# Reshaping a minibinder against a Mycoplasmopsis cynos methyltransferase

The target is a SAM-dependent methyltransferase from Mycoplasmopsis cynos, and the sequence used may be just one domain of it. Its site offers largely hydrophobic β-strands, bordered by helices and loops, to a minibinder of 80 residues. Every structure and outcome here comes from computation, and nothing has been measured.

Target sequence: MSKIYVVGTPIGNLSDITIRALEILKNVPIIACEDTRVTQKLLDKYQIIGKKLITYNAFTEENYFIENNWLCFK

Starting binder: QNLKVAIRLDSDGTLRVTPVKDPDIEFVMPFPPKAPEKDRKKVKRKVGSAVIQVIRKILEEISDDDEFEIVIILNFKNLQ

Here is the predicted structure of the unmutated complex.
């Protein structure tokens, strides 16, 4: 079964990241982020290697609608 | 705060994401301790937008039956 982890990071990159979030970053092969340069600095600080980085656009909300308690996206 | 959601992809391409207690997705989110409820709604929409963008990219590269494991990093800059 596919697994998606969602990890929140505070502004000011690295001081508040949790141990659990670091464990996930170390054990998951693909990391999606807003800016690969920022994310790579985080990975370098914690000596995490071998990850595939992909990007998503954090500044554009996707269109959505609500149906029976579901957030729905096309 | 641990936010749990369920994700379903319909045959017409609609991705449905809802907050439930027993999801197929695990959330690890170090939330600011003073986030008001309006910011929680914004977080849900931000999560949904990120998730659908990422799933669309992954599904372009793998078949529907393949499994994947991915972590999505969210920046809470707009919630301060």
């Amino acid at each position: 079964m596919s697994k998606i982890y969602v990890v929140g990071t505070p502004i000011g990159n690295l001081s508040d990241i949790t141990i659990r979030a670091l464990e996930i970053l170390k054990n998951v092969p693909i990391i999606a982020c807003e800016d690969t340069r920022v994310t790579q600095k985080l990975l370098d600080k914690y000596q995490i290697i071998g990850k595939k980085l992909i990007t998503y656009n954090a500044f554009t909300e996707e269109n959505y609608f609500i149906e029976n308690n579901w957030l729905c996206f096309k | 705060q641990n936010l749990k959601v369920a994700i379903r992809l319909d045959s017409d391409g609609t991705l449905r994401v809802t907050p439930v207690k027993d999801p197929d997705i695990e959330f690890v989110m170090p939330f600011p301790p003073k986030a008001p409820e309006k910011d929680r709604k914004k977080v849900k929409r931000k999560v949904g937008s990120a998730v659908i963008q990422v799933i669309r990219k992954i599904l372009e590269e793998i078949s529907d039956d393949d499994e994947f494991e991915i972590v999505i990093i969210l920046n809470f800059k707009n919630l301060q």

Each mutant is compared with the template, the best design so far, which changes only when a mutant beats it. Target residues are labelled as such, and all others are the binder's.

## The strand edges and the helix

Val17Tyr/Glu61Tyr changes a valine that pairs its backbone with target Leu71 and a glutamate salt-bridged to target Lys52. The prediction is about level. Both interactions go, and the tyrosines merely brush target Trp70 and Lys52, suggesting that neither original contact is essential.

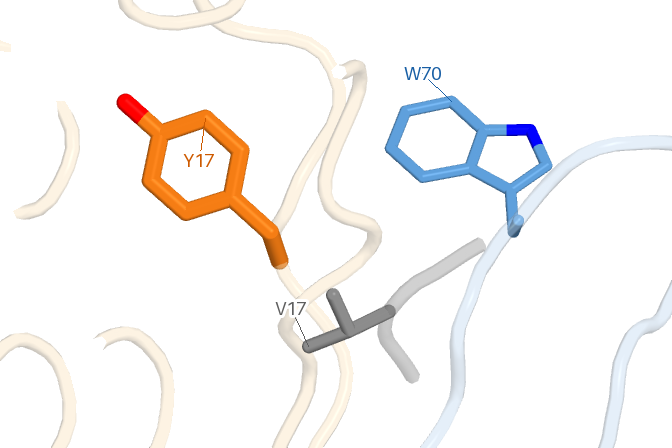
Val17Tyr near target Trp70, with the old binder laid onto the new pose, the old side chain gray, the new one orange and target residues blue. In every panel, a dashed line is a polar contact in that particular model; some don't hold up in repeat predictions, and the text doesn't count them.

In Val17Thr/Arg56Phe/Ile58Val/Ile73His, the same valine changes along with Arg56, salt-bridged to target Glu62, the noncontacting Ile58, and Ile73, which lies against target Leu25 and Ile31. Again the result is roughly a tie. Phe56 makes no lasting contact, while His73 hydrogen-bonds to target Thr9 and Thr39, so gains may offset losses.

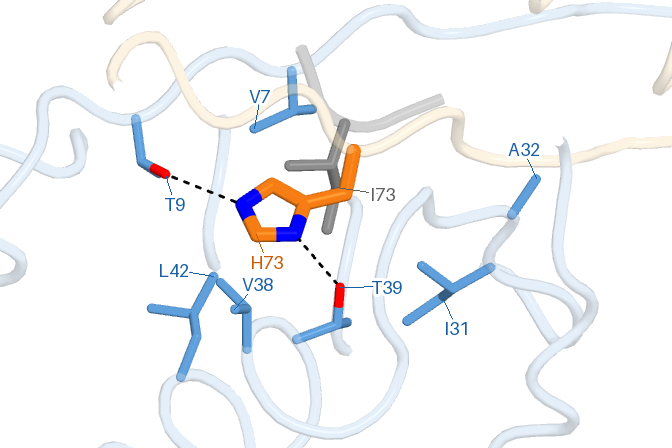
Ile73His among target Thr9, Ile31, Thr39 and Leu42.

Leu3Tyr/Ser49Asn replaces a leucine with no stable target contact and a helix serine beside target Glu62. It comes out ahead in the prediction and becomes the template. Tyr3 rests against target Phe65 and Cys72, Asn49 hydrogen-bonds to the backbone of target Thr60 and Glu62, and the binder's first strand replaces its second in pairing with target Phe73. Either side chain's longer reach could be responsible.

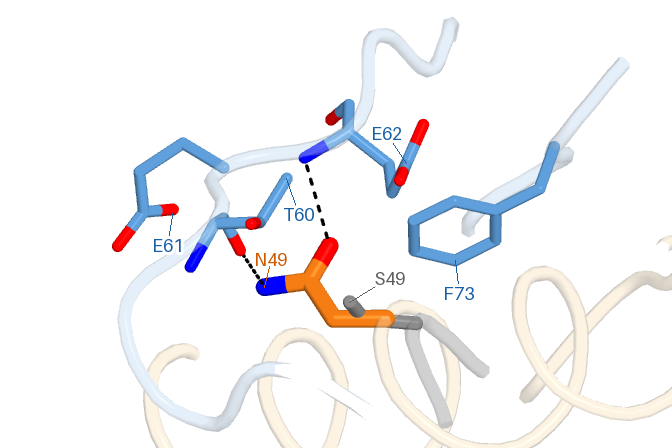
Ser49Asn beside target Thr60, Glu61 and Glu62.

## Both sides of the target's first strand

Pro30Val/Ile73Leu alters a proline that now lacks a steady contact and an isoleucine touching target Leu14 and Ile31. The pair outperforms the template in silico and is kept. Val30 pairs with the backbone of target Val6 and Gly8, and Leu73 nestles among target Val7, Leu25 and Ile31. Proline has no amide hydrogen, so replacing it plausibly extends the strand pairing.

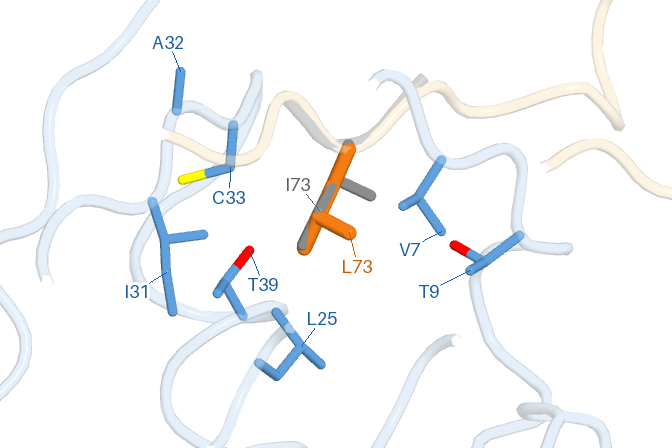
Ile73Leu among target Val7, Leu25 and Ile31.

Phe27Ile/Met29Val/Lys77Arg changes residues that respectively lean on target Ile4, lean on target Val6 and graze target Ile11. The set is expected to help, and is carried forward. Yet Ile27 and Val29 only skim that surface, and Arg77 just reaches target Gly12. The contacts explain little, though β-branched residues may favor the strand conformation.

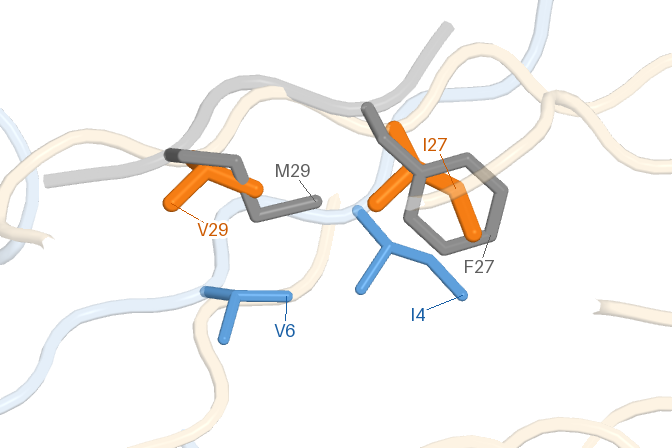
Phe27Ile and Met29Val opposite target Ile4 and Val6.

In Glu37Lys/Ile70Val/Phe76Tyr, the glutamate is outside the interface, Ile70 touches target Ile30, and Phe76 covers target Gly8. This mutant falls far behind in the prediction. Val70 keeps its backbone pairing and Tyr76 adds contacts with target Thr9 and Pro10, while the binder's first strand shifts register. No mutated side chain shows an obvious cause.

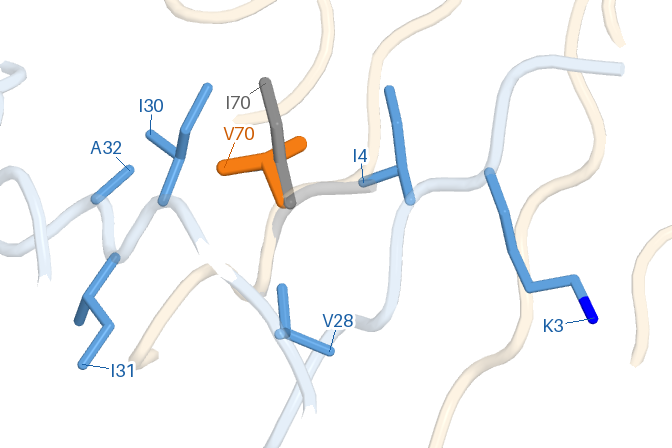
Ile70Val near target Lys3, Ile4 and Ile30.

Glu26Gln/Ile52Tyr replaces a salt-bridge partner of target Lys3 and a helix residue lying against target Glu62, Phe73 and Lys74. It underperforms in silico. Gln26 keeps its backbone pairing without the salt bridge, and Tyr52 leaves target Glu62 while bonding to the backbone of target Lys74. Altered chemistry at 26 or added bulk at 52 could be the cost.

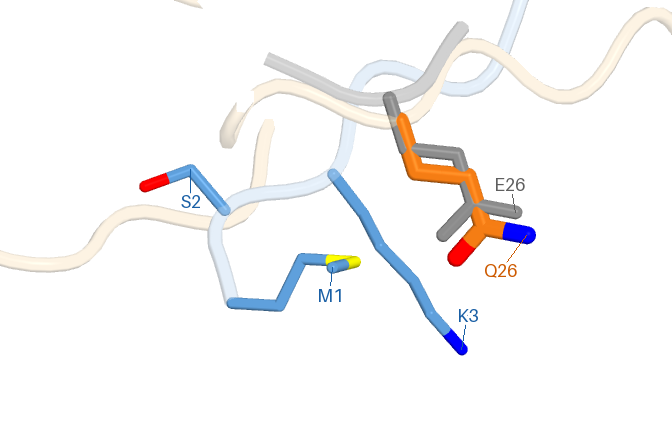
Glu26Gln beside target Met1, Ser2 and Lys3.

## The binder's first strand

Tyr3Arg/Ala6Gly/Leu74Met changes the tyrosine on target Phe65 and Cys72, an alanine on target Trp70 and Cys72, and a leucine paired with target Val7 and Thr9. The combination is expected to hurt. Met74 preserves the pairing, but Arg3 moves to target Phe73 and Gly6 makes only glancing contact. Glycine's flexibility may loosen the strand, which slips in register.

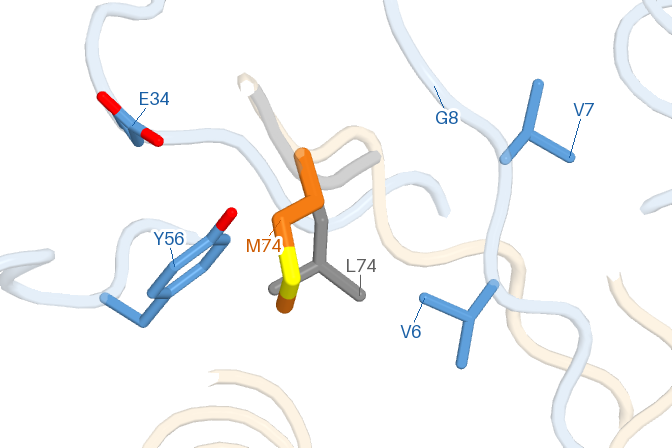
Leu74Met near target Val6, Val7 and Tyr56.

With Ile7Tyr/Asp24Ser, the outgoing isoleucine pairs with target Leu71 and touches target Phe73, while the aspartate touches target Met1. The mutant comes out behind in the prediction. Tyr7 only grazes target Trp70, Ser24 pairs with target Ser2, and the binder's second strand reclaims target Phe73. These exchanges do not clearly account for the loss.

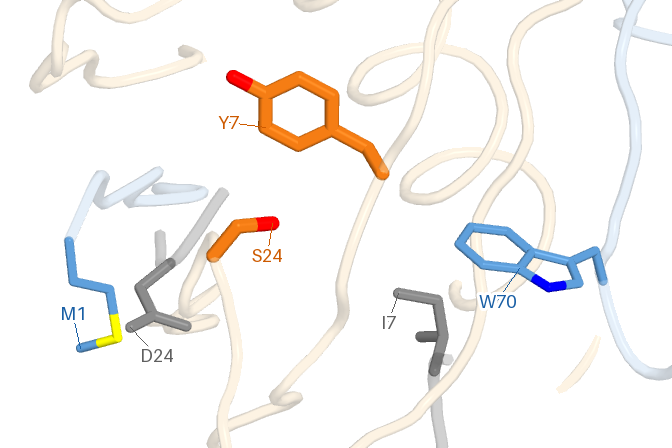
Ile7Tyr and Asp24Ser with target Met1 and Trp70, the old binder laid onto the new pose.

## The shared sheet and its polar rim

Val28Glu/Glu61Leu/Leu74Ile/Asn75Pro replaces a valine against target Lys3 and Tyr5, a glutamate grazing target Lys52, the backbone-paired Leu74, and an asparagine grazing target Thr9 and Glu34. It outperforms the template in silico and takes its place. Glu28 forms salt bridges with target Lys3 and Arg20, Ile74 keeps the pairing, and Pro75 meets target Ile11 and Glu34, while Leu61 stays clear. Charge complementarity is an attractive explanation, though Glu28 is not tested alone.

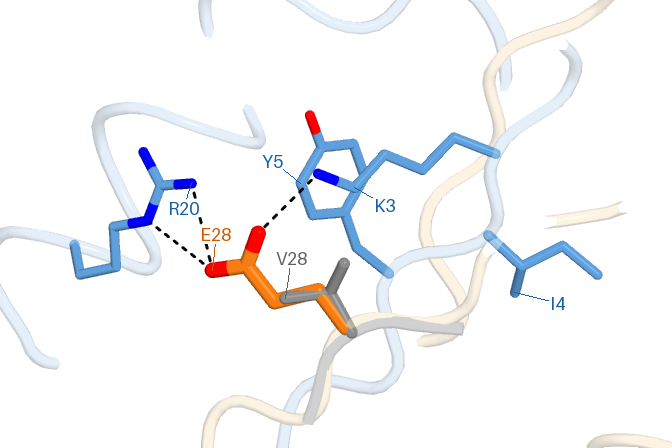
Val28Glu with target Lys3, Tyr5 and Arg20.

Ile70Val/Val71Ala trims an isoleucine touching target Ile4, Ile30 and Ile54, and a valine enclosed by target Tyr5, Val7, Ile24, Val28 and Ile31. The prediction hardly moves. Ala71 keeps only target Val28 as a packing partner, but both positions retain their backbone bonds, which may matter more here.

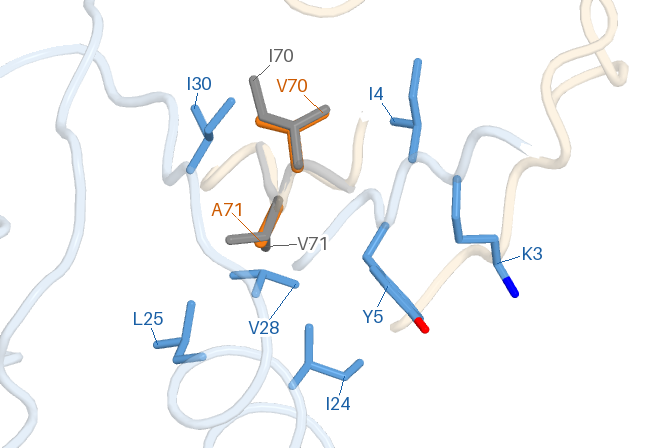
Val71Ala and Ile70Val among target Ile4, Tyr5, Val28 and Ile30.

Val54Tyr/Glu69Leu/Ile74Asn alters a valine against target Ala32 and Tyr56, a glutamate lightly touching target Tyr5 and its surroundings, and the isoleucine paired with target Val7 and Thr9. It underperforms severely in silico. The complex cannot be placed reliably, so there are no new contacts to read. Crowding at 54 or polarity at 74 is a possible cause.

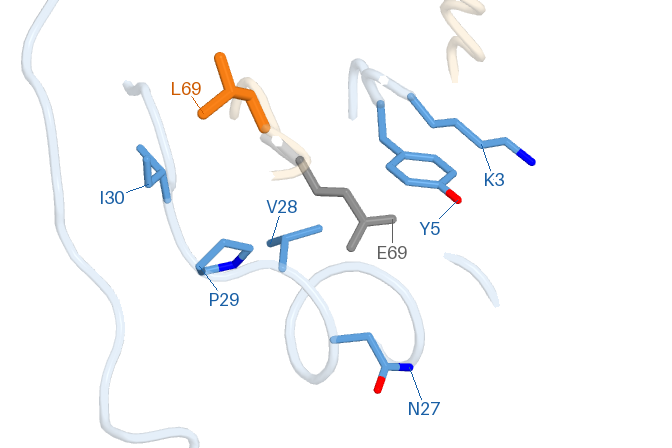
Glu69Leu with target Lys3, Tyr5 and Val28.

In Glu26Asp/Phe31Met/Ile55Val/Phe76Tyr, Glu26 pairs with target Ser2 and Ile4, Phe31 covers target Val6 through Gly8, Ile55 touches target Ile4, and Phe76 pairs with target Thr9 and Ile11. The prediction puts it far behind. Asp26 gains a salt bridge to target Lys3, but Met31 scarcely makes contact, Val55 shifts to target Phe73, and Tyr76 loses the bond to target Ile11. Several small disruptions may add up.

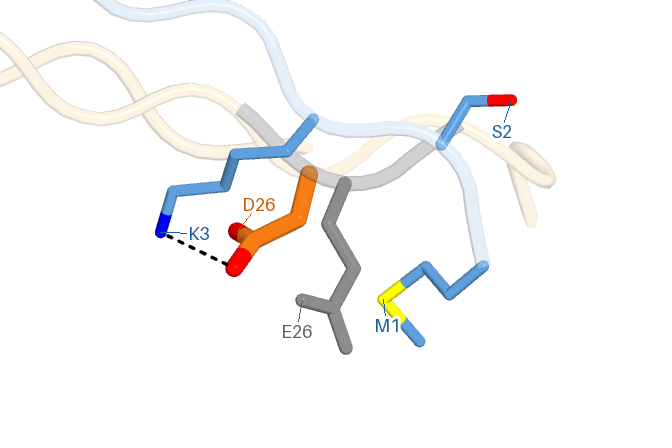
Glu26Asp beside target Met1, Ser2 and Lys3.

Ile7Val/Phe31Asp/Gly48Trp changes that same Phe31, the isoleucine paired with target Leu71, and a glycine grazing target Phe73. It comes out ahead in the prediction and becomes the template. Asp31 pairs with target Val6 and Gly8 and hydrogen-bonds to target Thr18, so a short polar residue seems to suit this edge. Val7 only brushes the target and Trp48 makes no lasting contact, but either could act through the fold, since the second strand again engages target Phe73 and Glu67.

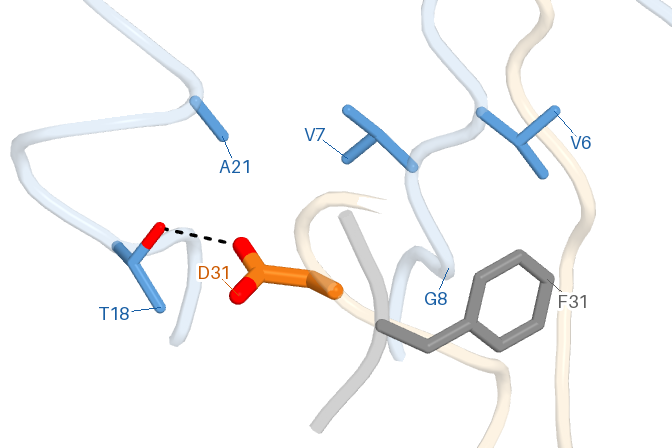
Phe31Asp near target Val6, Gly8 and Thr18.

## The binder's fourth strand and its neighbors

Trp48Gly/Ile70Val/Phe76Tyr replaces the noncontacting tryptophan, the isoleucine on target Ile30, and the phenylalanine over target Gly8 through Pro10. These mutations are expected to hurt. Val70 and Tyr76 keep their predecessors' contacts, Gly48 grazes target Phe73, and the second strand gives way to the first again. Trp48 may support the fold, or the hydroxyl at 76 may be unwelcome.

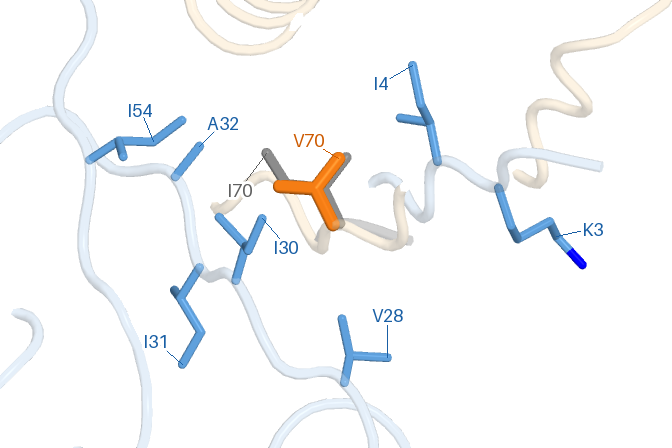
Ile70Val near target Ile4, Ile30 and Ile54.

Asp24Ser/Val30Ile/Val71Ala changes an aspartate paired with target Ser2, a valine against target Tyr5, Arg20 and Ile24, and the enclosed Val71. It trails the template in the prediction. Ser24 keeps its pairing, Ile30 trades target Tyr5 for target Val7, and Ala71 sheds most of its packing. Because Ala71 is tolerated alongside Val70, suspicion falls more on the other mutations.

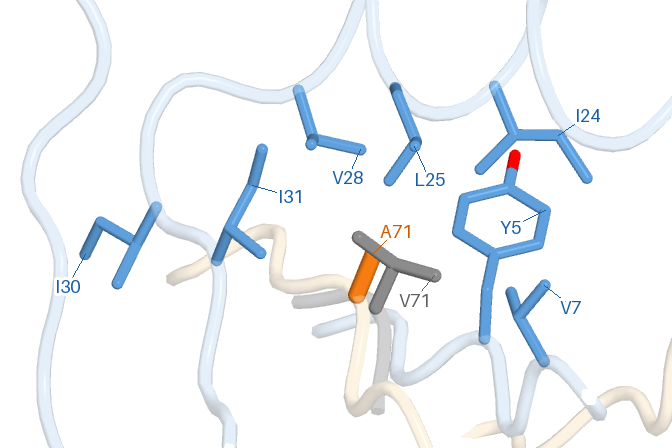
Val71Ala among target Tyr5, Val7, Ile24 and Val28.

In Thr14Tyr/Asn49Arg/Ile70Ser/Asn78His, Thr14 touches target Cys72, Asn49 bonds to target Thr60 and Glu62, Ile70 touches target Ile30, and Asn78 grazes target Pro10 and Asp16. The computed result is about even. Tyr14 spreads onto target Phe65 and Phe73, Arg49 bonds to the backbone of target Ala58 and Thr60, Ser70 stays paired, and His78 meets target Pro10. Losing the salt bridge between Arg56 and target Glu62 may cancel any gain.

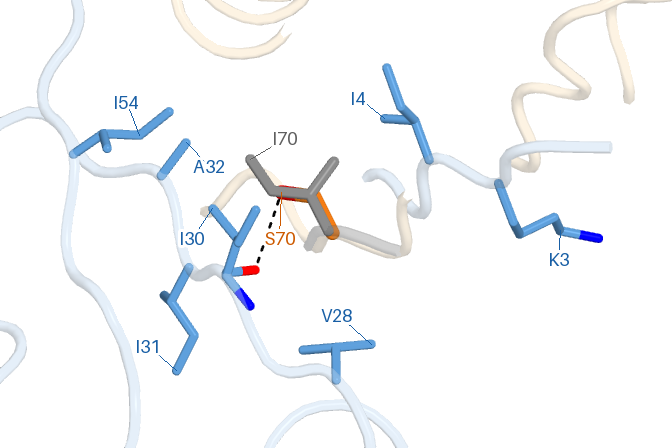
Ile70Ser near target Lys3, Ile4 and Ile30.

## The whole interface

The best design, far ahead of the start in the prediction, combines Leu3Tyr/Ser49Asn, Pro30Val/Ile73Leu, Phe27Ile/Met29Val/Lys77Arg, Val28Glu/Glu61Leu/Leu74Ile/Asn75Pro and Ile7Val/Phe31Asp/Gly48Trp. Its interface is modelled with confidence.

Final binder: QNYKVAVRLDSDGTLRVTPVKDPDIEIEVVDPPKAPEKDRKKVKRKVWNAVIQVIRKILELISDDDEFEIVILIPFRNLQ

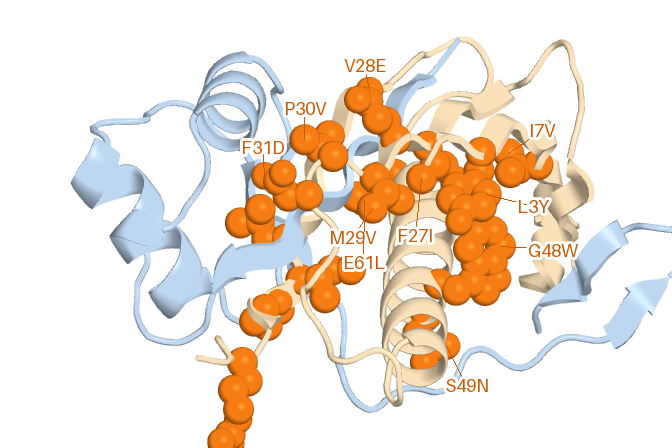
The final complex, with the target pale blue, the binder pale orange and side chains that differ from the start as orange spheres.

The predictions favor a binder that completes the target's sheet. Binder residues 24–31 and 68–76 pair along either side of the target's first strand, while 15 and 17 pair with target Phe73 and Leu71. The favored side chains are aliphatic at 27, 29, 30, 73 and 74, with proline at 75 and phenylalanine at 76. At the rim they are polar: Glu28 faces target Lys3 and Arg20, Asp31 meets target Thr18, and a hydrogen-bond donor at 49 reaches the loop around target Thr60. Position 70 can tolerate smaller residues that keep its backbone paired.

The predictions argue against proline at 30, tyrosine at 76, serine at 24 and replacing Glu26, and more tentatively against glycine at 6, bulky rings at 52 or 54, and asparagine at 74. Every mutation comes in combination, so each of these preferences remains an inference.